# Tuning a nanobody against a DsrE family protein

The target is a DsrE family protein from Pseudonocardia: MSSDRPVRVVVQHDTIDRDAVRAVTNLLRALPGARVRLVLHGPAVLTSRADLTELDDLPPEAEVVACRTALRDRGIDPADLRPDVGTVPSGVAEVVQLQHDGWSYLRV

The starting design is a 119-residue nanobody: QVQLQESGGGLVQAGGSLRLSCAASGSIFSGNPGGWYRQAPGKLRELVAAILSADRTVYADSVKGRFTISRDNAKNTVYLQMNSLKAEDTAVYYCNAANTEGEIRFAYWGQGTQVTVSS

The two are predicted to dock like this:
């Protein structure tokens, strides 16, 4: 019985594909109630554009953030992202900080 | 802390119309993306429509030509006009908004409103 703190997982993804959606879906099916944060950095921030579909079907309980450095480097305006995508100043710093805070780490 | 409140859902016959509203407790829709998502029983949540910078819009293929997203910045509200409704539009509809300003930026979600289209 996990009464104090749910499993917390940070998922790092840096490629342009649907692999992160598949992995997060499988993770939440296997660990119901887990808190999942998907961090998109590098080229993967392209999938956060509202006119692309790679993030379709992402489970709503997953929190998704795009690295602002990677967005800026690619000329992507945060106002043009999918409304379900947040941002963080640095994707790598977010991944490090969450691990420091006790989150489990997966790279997909 | 931003709160989003959906309204306008309900039961409607196929071919009918509904207008969903999403009122925010702050000015989050001014300059930030806003959107509507839906989730039918046994299916994954999908993006229905988004309104972006300069009121540019994006629509799912399944609703294009039938649904219109708009916003009223003075009322801090985003709307979804749903015309020519079909049974397959039956779902819980969720409003969301991203805060793209500040040090920590997250998406915010409403609690959802049920739309049921009877044939």
């Amino acid at each position: 019985m996990s009464s104090d703190r749910p499993v917390r997982v940070v998922v790092q993804h840096d490629t342009i594909d649907r692999d992160a959606v598949r992995a997060v879906t499988n993770l939440l099916r296997a660990l119901p109630g887990a808190r999942v944060r998907l961090v998109l950095h590098g080229p993967a921030v392209l999938t956060s554009r509202a006119d692309l579909t790679e993030l379709d079907d992402l489970p709503p309980e997953a929190e998704v953030v795009a690295c602002r450095t990677a967005l800026r480097d690619r000329g992507i305006d945060p106002a043009d992202l999918r409304p379900d995508v947040g941002t963080v100043p640095s994707g790598v710093a977010e991944v490090v900080q969450l691990q420091h805070d006790g989150w489990s780490y997966l790279r997909v | 802390q931003v709160q989003l409140q959906e309204s306008g859902g309900g039961l409607v016959q196929a071919g009918g119309s509904l207008r969903l509203s999403c009122a925010a407790s702050g000015s989050i829709f001014s300059g930030n993306p806003g959107g509507w998502y839906r989730q039918a029983p046994g299916k994954l949540r999908e993006l229905v429509a988004a309104i972006l910078s300069a009121d540019r819009t994006v629509y799912a293929d399944s609703v294009k030509g039938r649904f219109t997203i708009s916003r009223d910045n003075a009322k801090n509200t985003v709307y979804l006009q749903m015309n020519s409704l079909k049974a397959e539009d039956t779902a819980v509809y969720y409003c969301n908004a991203a805060n793209t300003e500040g040090e920590i930026r997250f998406a915010y979600w409403g609690q959802g409103t049920q739309v049921t289209v009877s044939s």

Residues are numbered sequentially along each chain, not by an antibody scheme, and belong to the binder unless marked as the target's. All structures and binding effects here are computed, not measured.

The nanobody gathers around target P83 and D84. P33, A50 and A98 rest against the proline, Y37 and W109 meet the aspartate, and N96 touches both. In CDR2, S53 hydrogen-bonds to target D80 and R56 forms a salt bridge with it. Each trial alters the template, the best design so far.

Trial 1. Problem: How does G35V/E103L bind compared with the template? Solution: It is predicted to bind far more weakly. G35 in CDR1 only grazes target P83, as E103 in CDR3 does target P89. The variant has no reliable pose, and those faint contacts don't explain the loss.

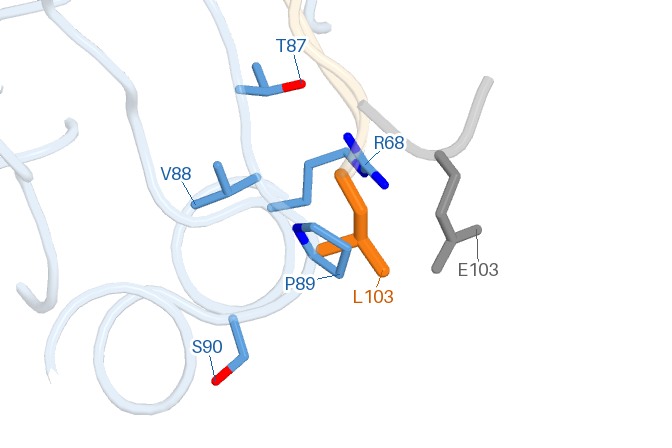
E103L laid onto the earlier design's pose near target R68, T87 and P89, with the old side chain gray, the new one orange and target residues blue. The close-ups each come from a single predicted structure, whose polar contacts are dashed; the text follows the consensus of the predictions, so the two can differ.

Trial 2. Problem: Is L52K/R105T a stronger or weaker binder? Solution: Much weaker in the prediction, with no dependable pose. L52 in CDR2 lies against target A50 and D80, and R105 in CDR3 against target T87. Charging the first or shortening the second could spoil that packing.

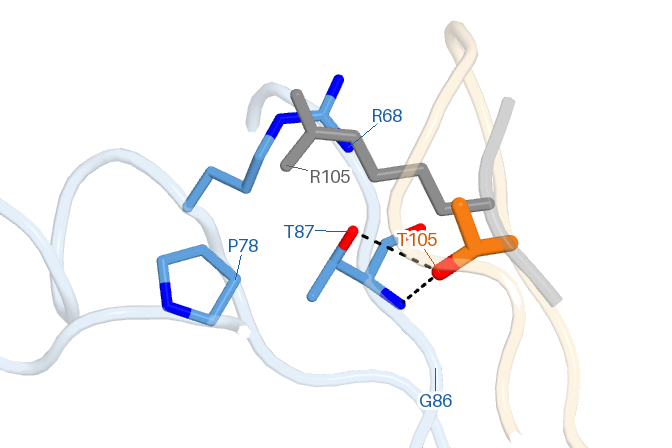
R105T beside target R68, P78, G86 and T87.

Trial 3. Problem: What's the likely effect of P33M/S53R? Solution: Likely a loss in binding. In the template, CDR1's P33 touches target A79 and P83, while S53 hydrogen-bonds to target D80. The longer replacements may not fit, though the variant's pose is too uncertain to say.

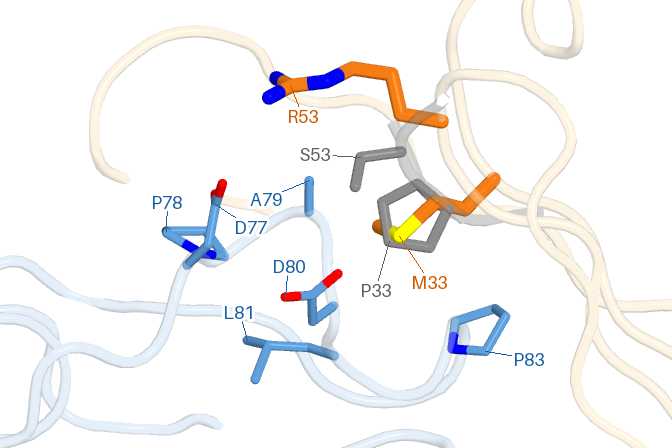
P33M/S53R near target A79, D80 and P83.

Trial 4. Problem: How does E103R/F106W, in CDR3, compare with the template? Solution: It is predicted to bind about as well. R103 rests on target P89 and its backbone hydrogen-bonds to target R68, while W106, like the phenylalanine, only brushes target R37. R105 gains a hydrogen bond, but A98 and T100 lose packing, perhaps evening things out. The template stays.

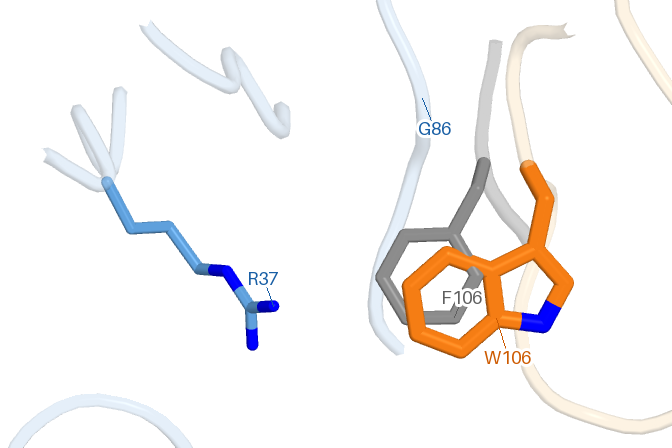
F106W near target R37 and G86.

Trial 5. Problem: Does G34A/S53P strengthen or weaken binding? Solution: It strengthens predicted binding and becomes the template. P53 trades serine's hydrogen bond to target D80 for packing against target A79, while A34 in CDR1 still just skims target P83. Some packing is lost elsewhere, but E103 gains contacts with target R68 and T87 and a salt bridge to target R72. Both substitutions restrict the backbone and may steady their loops.

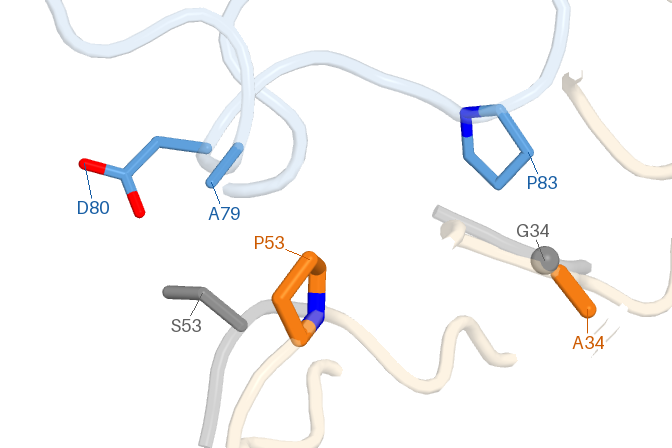
G34A/S53P with target A79, D80 and P83.

Trial 6. Problem: What is R56V/N96Y likely to do? Solution: Likely a large loss in binding, and no credible pose emerges. Valine cannot keep R56's salt bridge to target D80. Tyrosine may also be too bulky where CDR3's N96 nestles against target P83 and D84 and hydrogen-bonds to the latter's backbone.

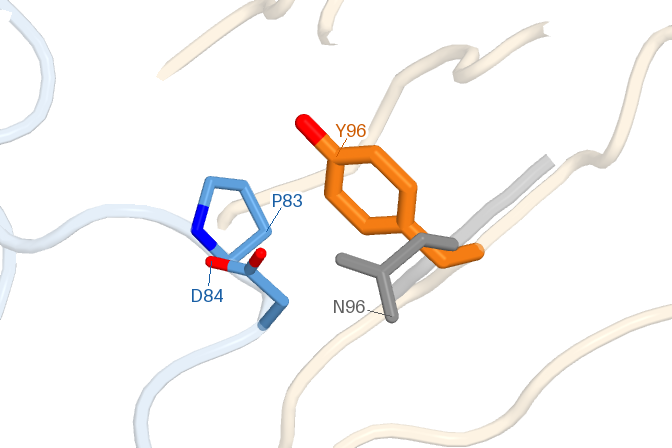
N96Y beside target P83 and D84.

Trial 7. Problem: How does L52V/G102K bind relative to the template? Solution: Far more weakly, in the model. The shorter V52 still touches target D80 but no longer target A50. K102 in CDR3, like the glycine, hardly meets target R68, and neighboring E103 loses its hold on that arginine. A few contacts appear elsewhere but seem not to compensate.

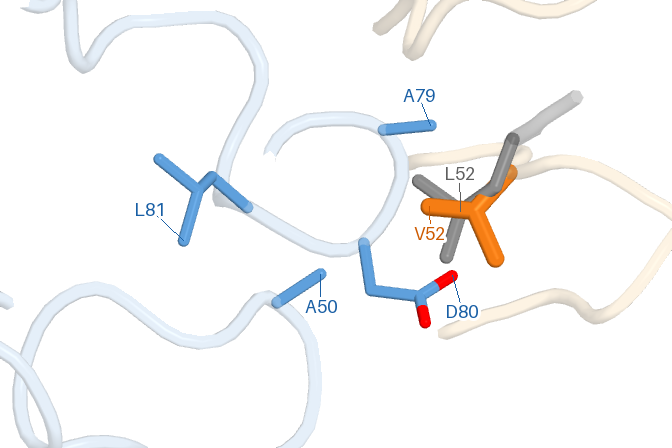
L52V near target A50, A79, D80 and L81.

Trial 8. Problem: Is R56E/A98H stronger or weaker? Solution: Much weaker by prediction, without a trustworthy pose. Glutamate turns the salt-bridge partner of target D80 into a like charge. Histidine also adds bulk in CDR3, where A98 lightly touches target P83.

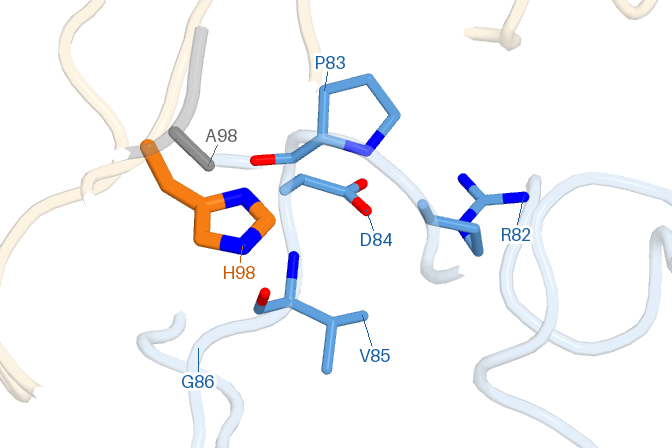
A98H near target R82, P83 and D84.

Trial 9. Problem: What's the likely effect of A34D/G102R? Solution: Likely a steep drop in binding, with no settled pose. The original residues only graze target P83 and R68, respectively. An acid beside a nonpolar ring, or one arginine beside another, could be unfavorable.

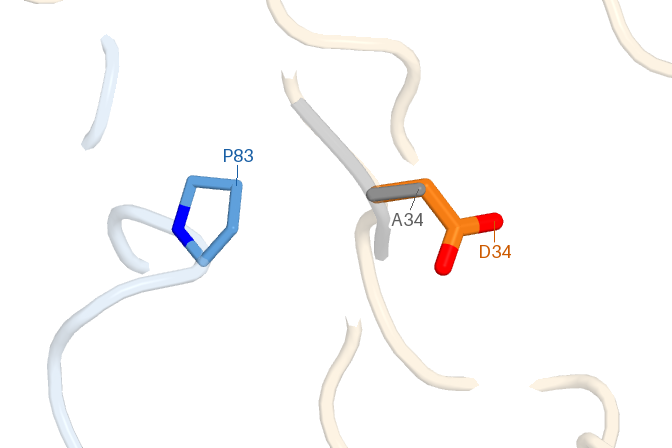
A34D beside target P83.

Trial 10. Problem: How does L52W/V58I, in CDR2, compare with the template? Solution: It is expected to bind far more weakly. W52 keeps target A50 but loses target D80, and I58 gives up valine's contact with target A50. P53 leaves target A79 and Y37 loses a hydrogen bond to target D84, suggesting that the added bulk unseats the interface.

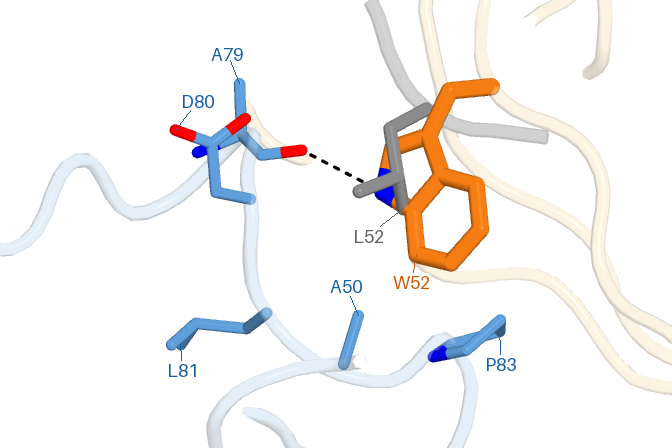
L52W among target A50, A79, D80 and P83.

Trial 11. Problem: Is P53S/G102S a stronger or weaker binder? Solution: Weaker, as computed. S53 recovers the hydrogen bond to target D80 in place of packing on target A79, and S102 only skirts target R68 and T87. T100 gains a bond to target R68 as E103 loses one. The result fits a preference for proline at 53, though S102 could be responsible.

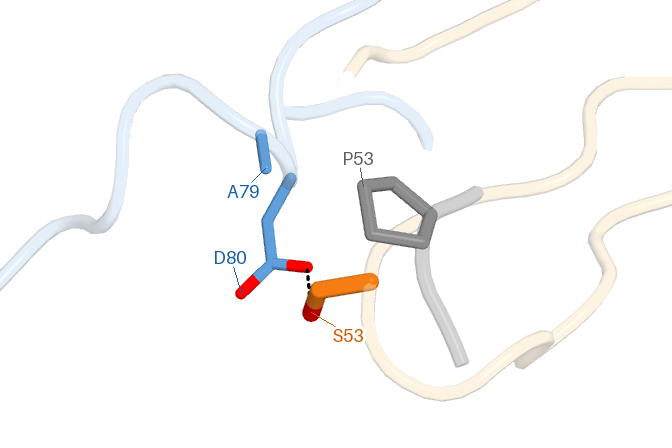
P53S with target A79 and D80.

Trial 12. Problem: What is N32D/P33A, in CDR1, likely to do? Solution: Likely a gain in binding, so it becomes the template. Position 32 has no lasting target contact either way, and A33 rests on target P83 as proline did. Y37 now touches that ring and R56 bonds to the backbone of target A79, while L52 and R105 each lose a contact. The contacts alone don't clearly explain the gain.

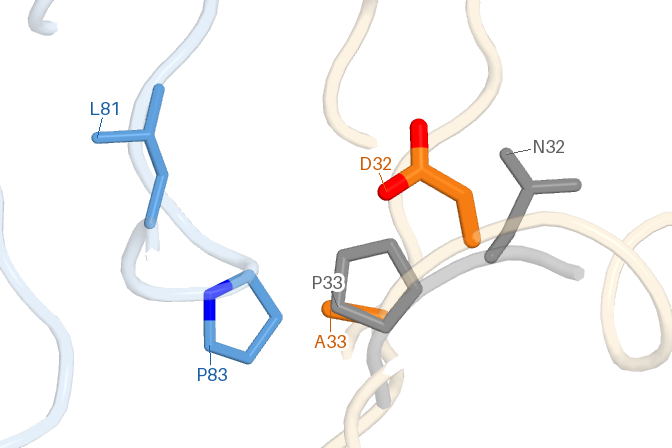
N32D/P33A near target L81 and P83.

Trial 13. Problem: How does N99I/A107T, in CDR3, bind compared with the template? Solution: It is predicted to bind more tightly and is carried forward. Neither residue at 99 steadily touches the target. T107 keeps alanine's contact with target D84 and adds target V85, although Y37 slips off target P83. Threonine's extra reach is a plausible reason, but I99 may contribute indirectly.

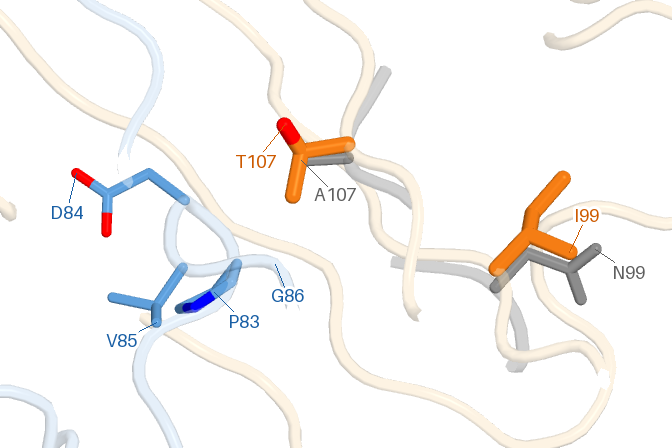
N99I/A107T near target P83, D84, V85 and G86.

Trial 14. Problem: Is R105N/T107S stronger or weaker? Solution: Far weaker in the model, with no reliable pose. R105 lies along target G86 and T87 and hydrogen-bonds to the backbones of target R82, V85 and T87. Asparagine probably cannot span that stretch, and serine removes a methyl group where T107 meets target D84 and V85.

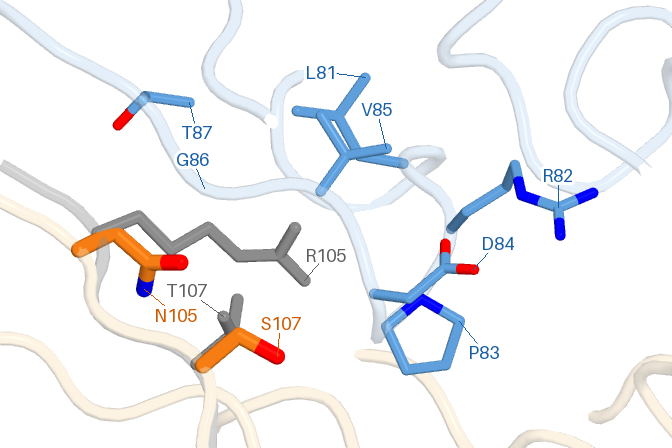
R105N/T107S along target R82 through T87.

Trial 15. Problem: What's the likely effect of P53F/A98V? Solution: Likely a loss in binding. F53 still meets target A79, and V98 sits more fully against target P83 than alanine does. N96 and R105 gain hydrogen bonds, though N96 stops packing on target D84. These contacts offer no clear cause, but losing proline's rigidity may matter.

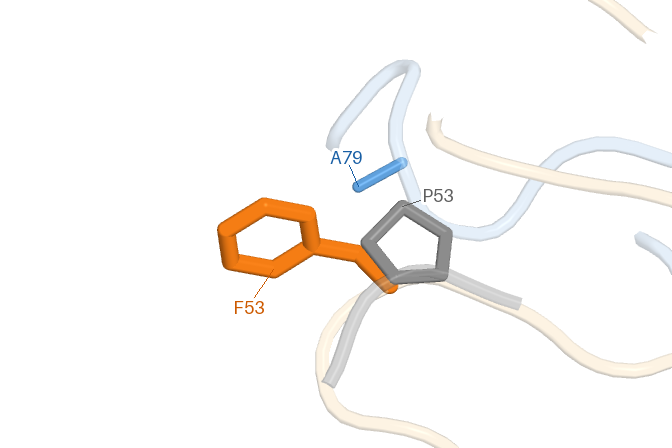
P53F beside target A79.

Trial 16. Problem: How does R56K/F106Y compare with the template? Solution: Predicted binding is about the same, and the template stays. Lysine keeps the salt bridge to target D80 but drops the hydrogen bond to target A79. Neither ring at 106 makes steady target contact. Positive charge seems to be what counts at 56.

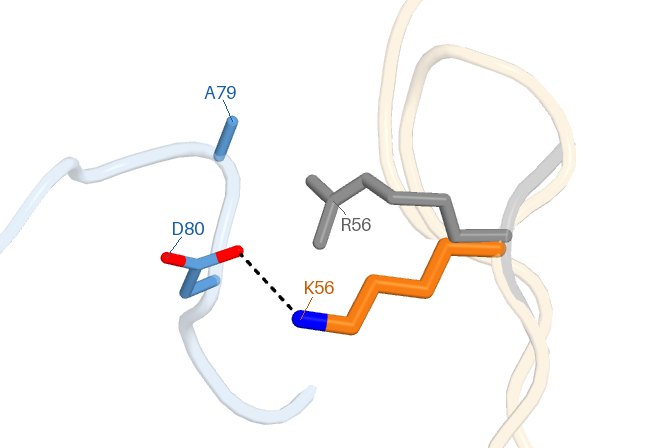
R56K with target A79 and D80.

Trial 17. Problem: Does R56L/T100V strengthen or weaken binding? Solution: It greatly weakens predicted binding. L56 loses both the salt bridge to target D80 and the bond to target A79, while V100 in CDR3 loses only a glancing contact with target R68. The missing charge is the likelier cause.

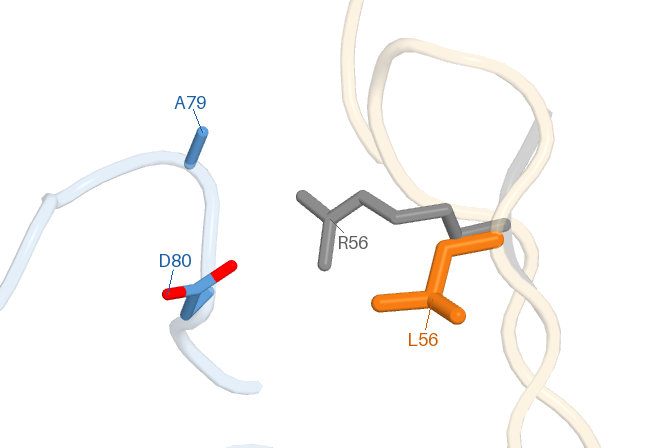
R56L near target A79 and D80.

The best design overall comes from trial 13 and carries N32D/P33A/G34A/S53P/N99I/A107T. It has a confidently modelled interface and is predicted to bind far better than the start.

Final sequence: QVQLQESGGGLVQAGGSLRLSCAASGSIFSGDAAGWYRQAPGKLRELVAAILPADRTVYADSVKGRFTISRDNAKNTVYLQMNSLKAEDTAVYYCNAAITEGEIRFTYWGQGTQVTVSS

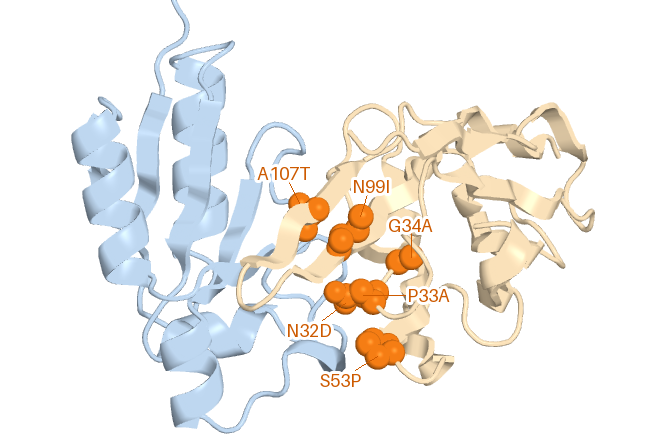
The final complex, with the target pale blue, the binder pale orange and side chains that differ from the start as orange spheres.

The predictions favor a binder that wraps target P83 and D84 with A33, Y37, A50, N96, T107 and W109. On one side, they favor a positive residue at 56 for target D80, leucine at 52 and valine at 58 against target A50, and proline at 53 against target A79. On the other, they favor a long arginine at 105 to hydrogen-bond along the target backbone. E103 pairs with target R72, although arginine there was tolerated on the starting design. Framework residues 44 to 47, never varied, add contacts around target D56 to P60.

The predictions disfavor neutral or acidic residues at 56, shorter ones at 105, replacements for L52 or G102, an acid at 34, and added bulk at 35, 96 or 98. Because every trial changes two residues, these preferences are inferences, best supported at 56, where only the variant that keeps the positive charge holds its predicted binding.